Biochemist: An arginine on one of the target's strands meets an asparagine, two tyrosines and a glutamate from the starting binder. Which proteins are these?

Structural biologist: The target is a C-type lectin domain-containing protein from Poecilia, possibly just one domain, and its partner is a 94-residue helical minibinder. All structures and binding effects here are computed, not measured.

Biochemist: The target reads: MEALLFITAAAGKINLCLRLSGVVSSPSSHEYRFVYEPMTWADAQSYCRRMNSDLATIATMEDVETLNKMAVMNNMVYTSYRTKVWTGLYRDGWKWSAGSRFSFSYWKSTEPNNNNGNEKCVLATFDALGKWEDWRCDVEKAFICSKFKPDKCNGWYK

The starting binder, our first template, reads: SEKVQRSFLKAQNKSYEEFVEIVADLPEELQEFATDVWYEQEFKFLQRLAEINKIKDEKEREKEIKKLKKEMEKVFKELKKEYKKVVKEYKKQQ

Structure prediction before any mutation:
Amino acid sequence: MEALLFITAAAGKINLCLRLSGVVSSPSSHEYRFVYEPMTWADAQSYCRRMNSDLATIATMEDVETLNKMAVMNNMVYTSYRTKVWTGLYRDGWKWSAGSRFSFSYWKSTEPNNNNGNEKCVLATFDALGKWEDWRCDVEKAFICSKFKPDKCNGWYK
Amino acid sequence: SEKVQRSFLKAQNKSYEEFVEIVADLPEELQEFATDVWYEQEFKFLQRLAEINKIKDEKEREKEIKKLKKEMEKVFKELKKEYKKVVKEYKKQQ
């Protein structure tokens, strides 16, 4: 019953979306999902891709702010007390897993440091305002999947 | 404690994967709305898990996580049933 009520309300929201589609206000162009089940970077990438997404791209400060609001740090610390999650960034001249162009960066002040020469994957650290650091890809961490939000009104204009 | 938390999180992810399959036949805009509703419920359970994770006594914490997991599984089972009905009704109207 609740799901039917919500789906019925969706038609009304789609109509409102058509009226507001010319208004600037989306804080992020990405839909993010935090996955608190820890995985290595490669396993996290595979998981996100199975769910028709990829490991998260973080392209703007608005994306950072969105992620800071979504993060539930007490669920990250259960495995290693860490407040860190995998992003899609990896060291191959700094590439995003999803293929987006690398330009925006939000490194912690001493990062990246490539400690021991094998830190090729990048974490966001939520006790440091979502700032980035490089890390070994083979450790299990919570992670973020993302995909571009579809234009909610696009299909209705046709 | 880690084992019990991981079990909770696996159950949540499994329910989400099943939900995605259930709503896959809906138009993209209805899938987005259904997903927003689903994420709101997930976030509520994650916040309750975060409060439980503040409990210092490991045995009490594990007991509360197991209780929360059972409640979450029941809620998502019912929500999946409702989405199946909605998808069936949508297909009838096509």
């Amino acid at each position: 019953m609740e799901a039917l009520l919500f789906i019925t309300a969706a038609a009304g929201k789609i109509n409102l979306c058509l009226r507001l589609s010319g208004v600037v206000s989306s804080p992020s162009s990405h839909e993010y999902r935090f996955v608190y089940e820890p995985m290595t970077w490669a396993d996290a990438q595979s998981y996100c891709r199975r769910m028709n997404s990829d490991l998260a791209t973080i392209a703007t400060m608005e994306d950072v702010e969105t992620l800071n609001k979504m993060a539930v740090m007490n669920n990250m610390v259960y495995t290693s007390y860490r407040t860190k999650v995998w992003t899609g960034l990896y060291r191959d001249g700094w590439k995003w897993s999803a293929g987006s162009r690398f330009s925006f960066s939000y490194w912690k002040s001493t990062e990246p440091n490539n400690n021991n020469g094998n830190e090729k994957c990048v974490l966001a650290t939520f006790d440091a305002l979502g700032k980035w650091e490089d890390w070994r890809c083979d450790v299990e961490k919570a992670f973020i999947c993302s995909k571009f939000k579809p234009d909610k009104c696009n299909g209705w204009y046709k | 404690s880690e084992k019990v938390q991981r079990s909770f999180l696996k159950a949540q992810n499994k329910s989400y994967e099943e939900f995605v399959e259930i709503v896959a036949d809906l138009p993209e805009e209805l899938q987005e709305f259904a997903t927003d509703v689903w994420y709101e419920q997930e976030f509520k359970f994650l916040q309750r898990l975060a409060e439980i994770n503040k409990i210092k006594d490991e045995k009490e914490r594990e007991k509360e996580i197991k209780k929360l997991k059972k409640e979450m599984e029941k809620v998502f089972k019912e929500l999946k049933k409702e989405y199946k009905k909605v998808v069936k009704e949508y297909k009838k109207q096509q």

How does the binder edit K54Y fare against that template?

Structural biologist: Far worse, by prediction. The binder's K54, on helix 2, only grazes target N74, and with tyrosine there is no reliable pose. A rigid ring may fit poorly, but so faint a contact explains little.

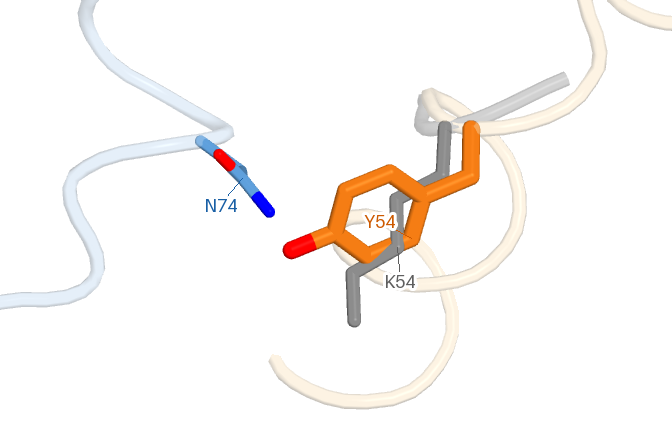
K54Y on the template's pose near target N74, with the old side chain gray, the new orange and target residues blue. Here and below, any dashes link polar atoms that lie close in one sampled model; the text goes by what most predictions agree on, which may be fewer bonds.

Biochemist: Would L49V+A50L be worth keeping?

Structural biologist: No, predicted binding falls sharply. Binder L49 rests against target N75, while A50 skims target V72, N74 and N75. The variant finds no dependable placement. Shortening one side chain could lose contact, and enlarging its neighbor could cause crowding.

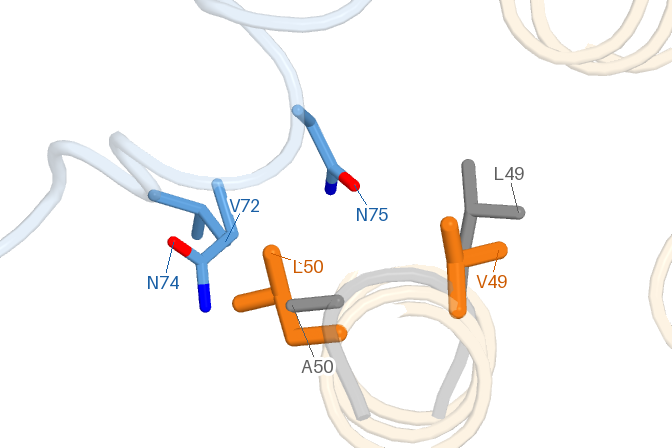
L49V+A50L on the template's pose, near target V72, N74 and N75.

Biochemist: K10R would impair recognition. True?

Structural biologist: Not true; predicted recognition stays steady. On helix 1, arginine keeps the lysine's contact with target E37 and adds a salt bridge to it. Exposed ion pairs often yield little because water competes for them. The template stays.

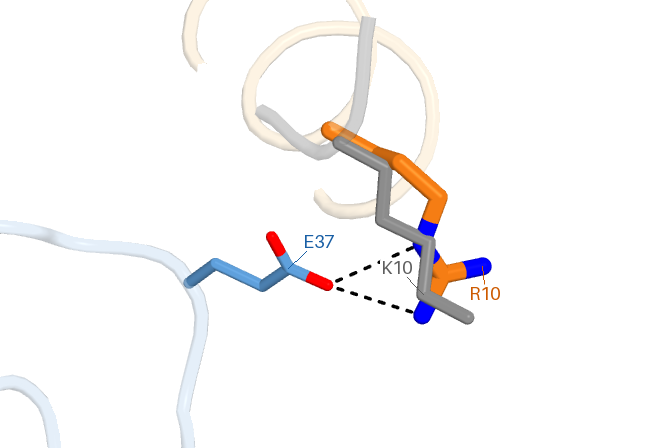
K10R beside target E37.

Biochemist: Is Q5E+K10E+E28V worse at binding than the template?

Structural biologist: Yes, worse in the prediction. Binder Q5, K10 and E28 lie against target Y78, E37 and P150 respectively, and the variant's pose is uncertain. Putting glutamate beside target E37 could cause repulsion, though that edit isn't isolated.

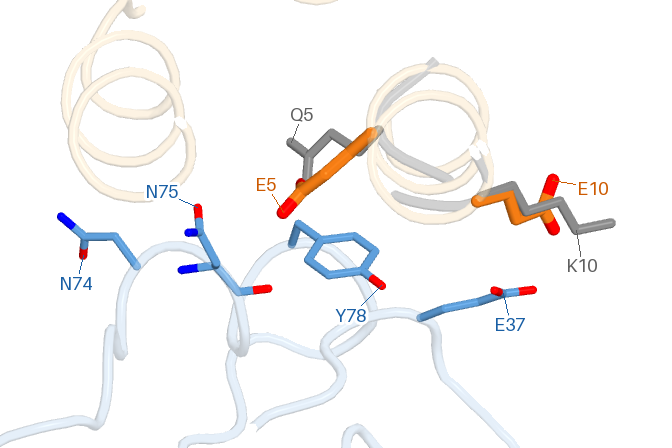
Q5E and K10E on the template's pose, with target E37 and Y78.

Biochemist: With Y39E+F43I, would the binder hold on more firmly?

Structural biologist: Yes, more firmly, as modelled. On helix 2, Y39 hydrogen-bonds to target E31 and leans on target R33, that strand arginine. Glutamate instead forms a salt bridge with R33. Position 43 trades target V72 for M73 as the pose shifts, and binder N13 loses its hydrogen bond to R33. Charge pairing plausibly helps, but the edits share the credit. This becomes the template.

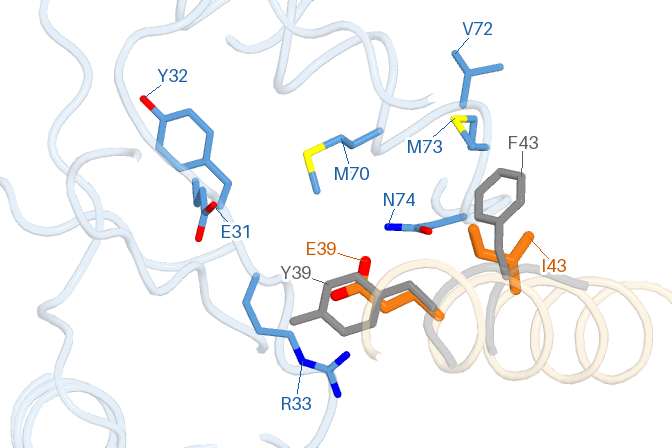
Y39E+F43I with target E31, R33, V72 and M73.

Biochemist: What affinity change is expected for R6S+Y16R+V37F?

Structural biologist: A large decrease. Binder R6 forms a salt bridge with target E140 and a hydrogen bond to target P38's backbone; serine keeps neither. Y16 touches target R33 and M51, whereas arginine loses M51 and brings positive charge near R33. Position 37 has no steady contact either way. I suspect losing R6, but the effects aren't separable.

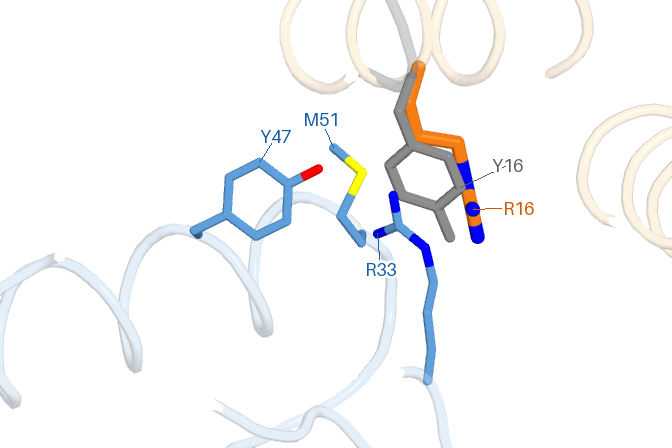
Y16R among target R33, Y47 and M51.

Biochemist: How does L46M+Q47F compare with the template?

Structural biologist: It is predicted to fare far worse. Binder L46 sits against target Y36, and binder Q47 hydrogen-bonds to the backbone of target M73. No trustworthy pose remains. Phenylalanine's side chain cannot make that bond, and flexible methionine may fit the ring less snugly than leucine.

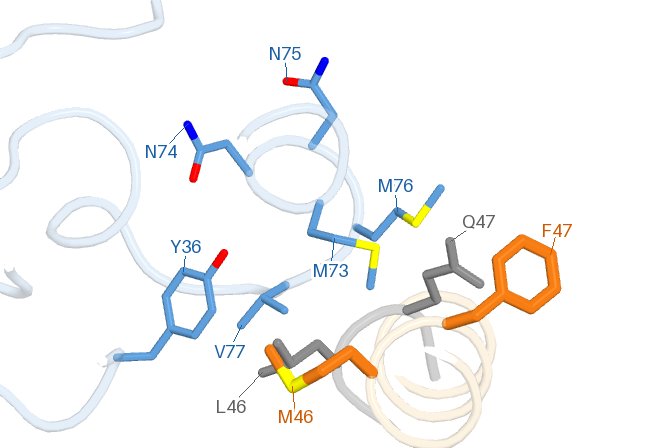
L46M+Q47F on the template's pose, near target Y36 and M73.

Biochemist: Is F33Y worth adopting?

Structural biologist: Not especially; computed binding barely changes. Binder F33 just brushes target F6, and tyrosine finds no steady partner, so the added hydroxyl seems to offer nothing. Binder R6 loses its backbone bond to target P38 without apparent cost.

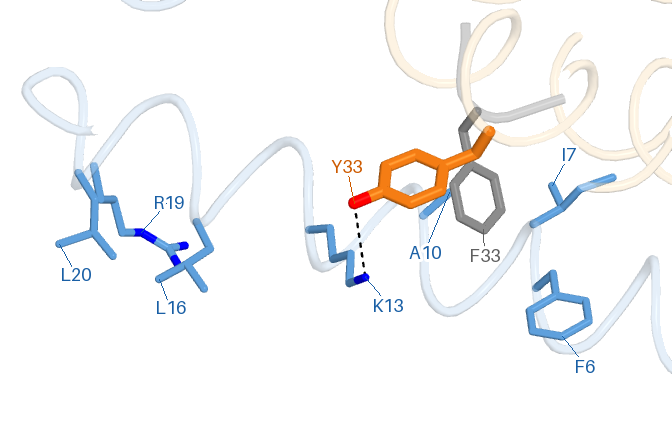
F33Y with target F6, I7 and A10.

Biochemist: Suppose I say L49F impairs recognition.

Structural biologist: The prediction disagrees: recognition improves greatly. In this template, binder L49 has no steady target contact. Phenylalanine reaches target N75 and V77, the pose shifts, and binder K54 settles against target N74. The larger ring probably covers surface that leucine cannot reach. This single edit gives the new template.

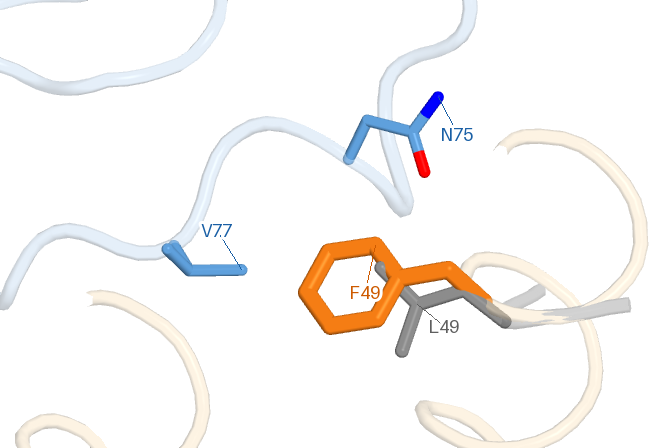
L49F with target N75 and V77, the old binder laid onto the new pose.

Biochemist: Does Y16W bind worse than that template?

Structural biologist: Yes, it is modelled as worse. The binder's tyrosine touches target R33 and M51, but tryptophan keeps only R33. The pose shifts, adding hydrogen bonds elsewhere while separating binder F49 from target N75 and binder L9 from target E37. The bulkier ring may disturb the fit along both helices.

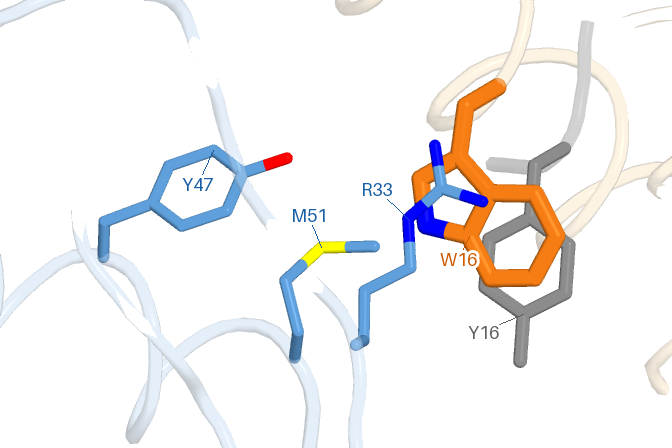
Y16W among target R33, Y47 and M51.

Biochemist: Would E29N give a firmer hold?

Structural biologist: No, the predicted hold is about as firm as before. The pose shifts, but neither side chain at this helix 2 position steadily touches the target, so the charge seems dispensable.

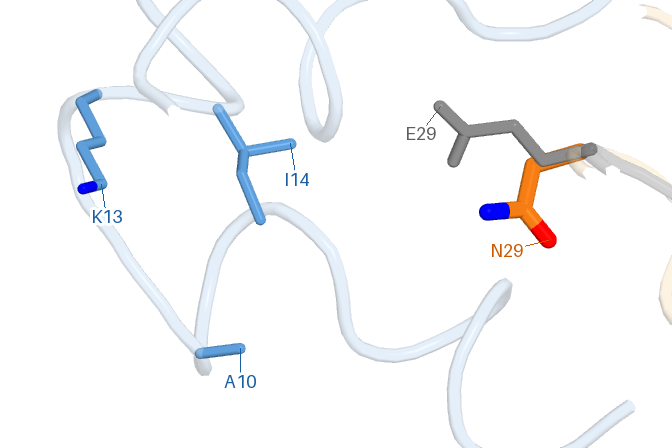
E29N near target A10, K13 and I14.

Biochemist: What should I expect for affinity with Q5M+E28T?

Structural biologist: A steep predicted drop. Binder Q5 lies against target V77, and E28 scarcely reaches target P150. The variant has no well-defined pose. Methionine would seem to suit a valine neighbor, so these contacts don't explain the result.

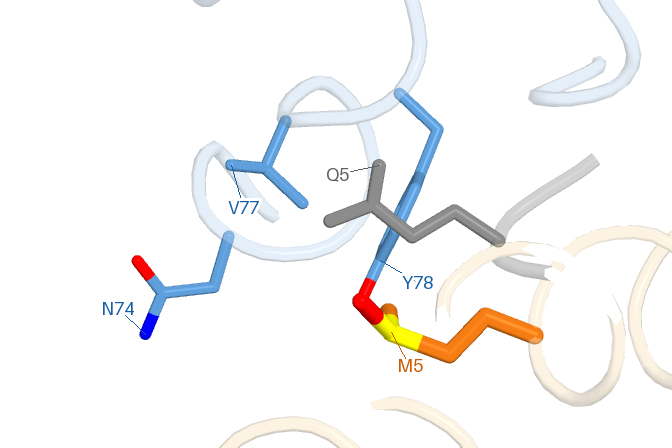
Q5M near target N74, V77 and Y78.

Biochemist: How does L9N+E42W+V86L fare?

Structural biologist: Far worse, computationally. Binder L9 nestles against target Y36 and E37, E42 pairs with target R33, and V86, on helix 3, touches target I7. The variant cannot be placed reliably. Giving up both a hydrophobic contact and a salt bridge is a plausible cause, though no edit can be singled out.

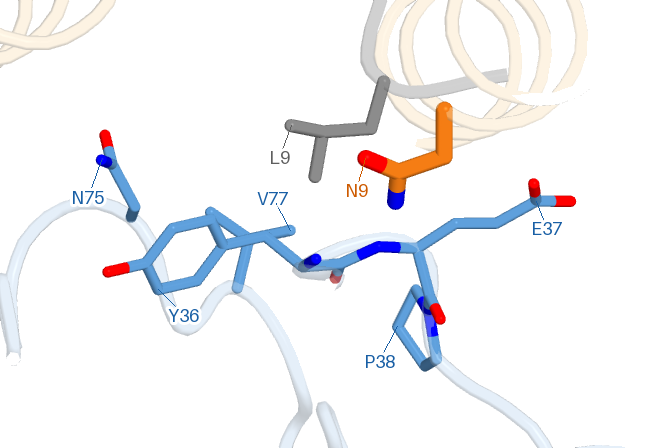
L9N on the template's pose, near target Y36, E37 and V77.

Biochemist: Would K10R+Y16K+I43N be worth keeping?

Structural biologist: Yes, predicted binding improves. Binder R10 again adds a salt bridge to target E37. K16 retains the tyrosine's contact with target M51, although its charge sits near target R33. I43 has no steady contact by now, whereas asparagine hydrogen-bonds to R33, and binder E39 lies against R33 in the shifted pose. K10R alone makes little difference on the starting template, so the other edits or the combination may matter more. All three enter the template.

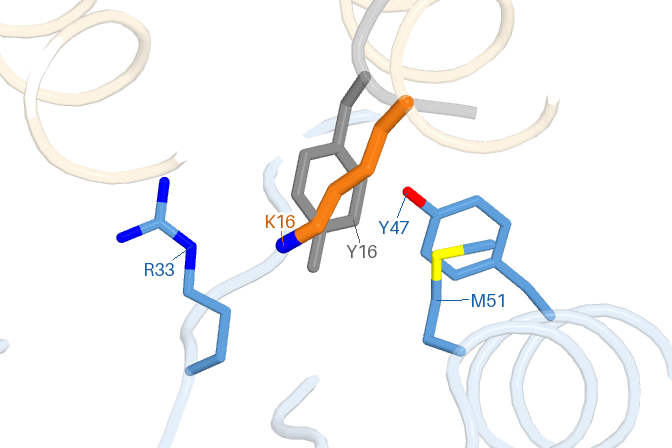
Y16K among target R33, Y47 and M51.

Biochemist: A34H would impair recognition. True?

Structural biologist: Not true; modelled recognition holds level. Despite a shift in pose, neither alanine nor histidine at this helix 2 position makes steady target contact. The template stays.

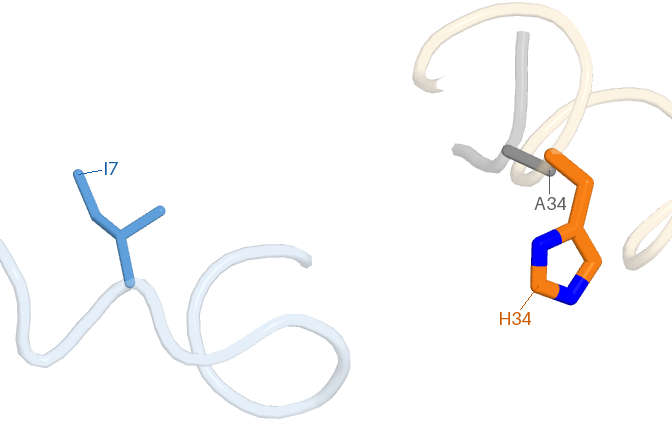
A34H near target I7.

Biochemist: Is K54L a weaker binder than the template?

Structural biologist: No, they're predicted to be comparable. Leucine rests against target N74 just as lysine does, suggesting that this contact needs no charge. Tyrosine's poor showing here may reflect its shape or the earlier template.

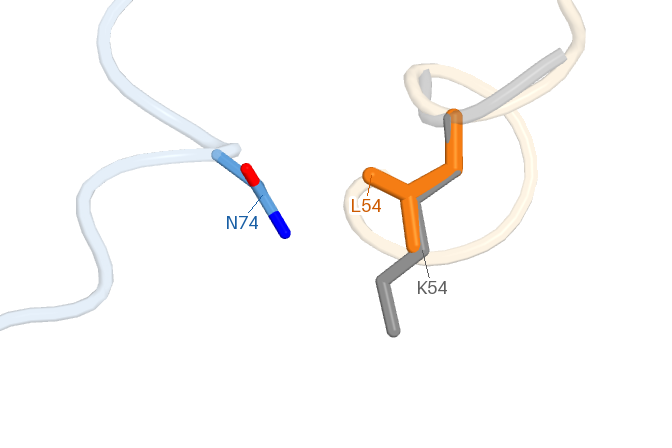
K54L beside target N74.

Biochemist: Which design is best overall?

Structural biologist: The one carrying K10R+Y16K+Y39E+F43N+L49F. It is predicted to bind far better than the start, with a confidently modelled interface.

Its sequence is: SEKVQRSFLRAQNKSKEEFVEIVADLPEELQEFATDVWEEQENKFLQRFAEINKIKDEKEREKEIKKLKKEMEKVFKELKKEYKKVVKEYKKQQ

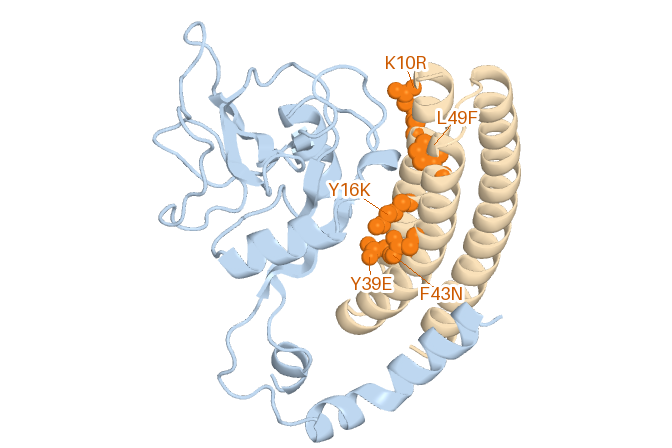
The final complex, with the target pale blue, the binder pale orange and side chains differing from the start as orange spheres.

Biochemist: So what does this target want from a binder?

Structural biologist: On helix 2, the predictions favor acidic and polar partners around target R33, supplied by binder E39, E42 and N43. They also favor leucine at 46 against target Y36 and, most clearly, phenylalanine at 49 against target N75 and V77.

On helix 1, the favored design has positive side chains at 6 and 10 for target E140 and E37, and glutamate at 17 for target R50. Binder L9 supplies a hydrophobic contact with target Y36 and V77, while N13 hydrogen-bonds to target E37 and Y47. Position 16 does best when it reaches target M51, as tyrosine and lysine do. Binder positions 29, 33 and 34 tolerate the edits tried.

The predictions argue against tryptophan at 16 and, on the starting template, tyrosine at 54. With less certainty, because these edits come in groups, they also discourage an acid at 10, a larger side chain at 50, and giving up binder Q5, R6, L9, E42, L46 or Q47.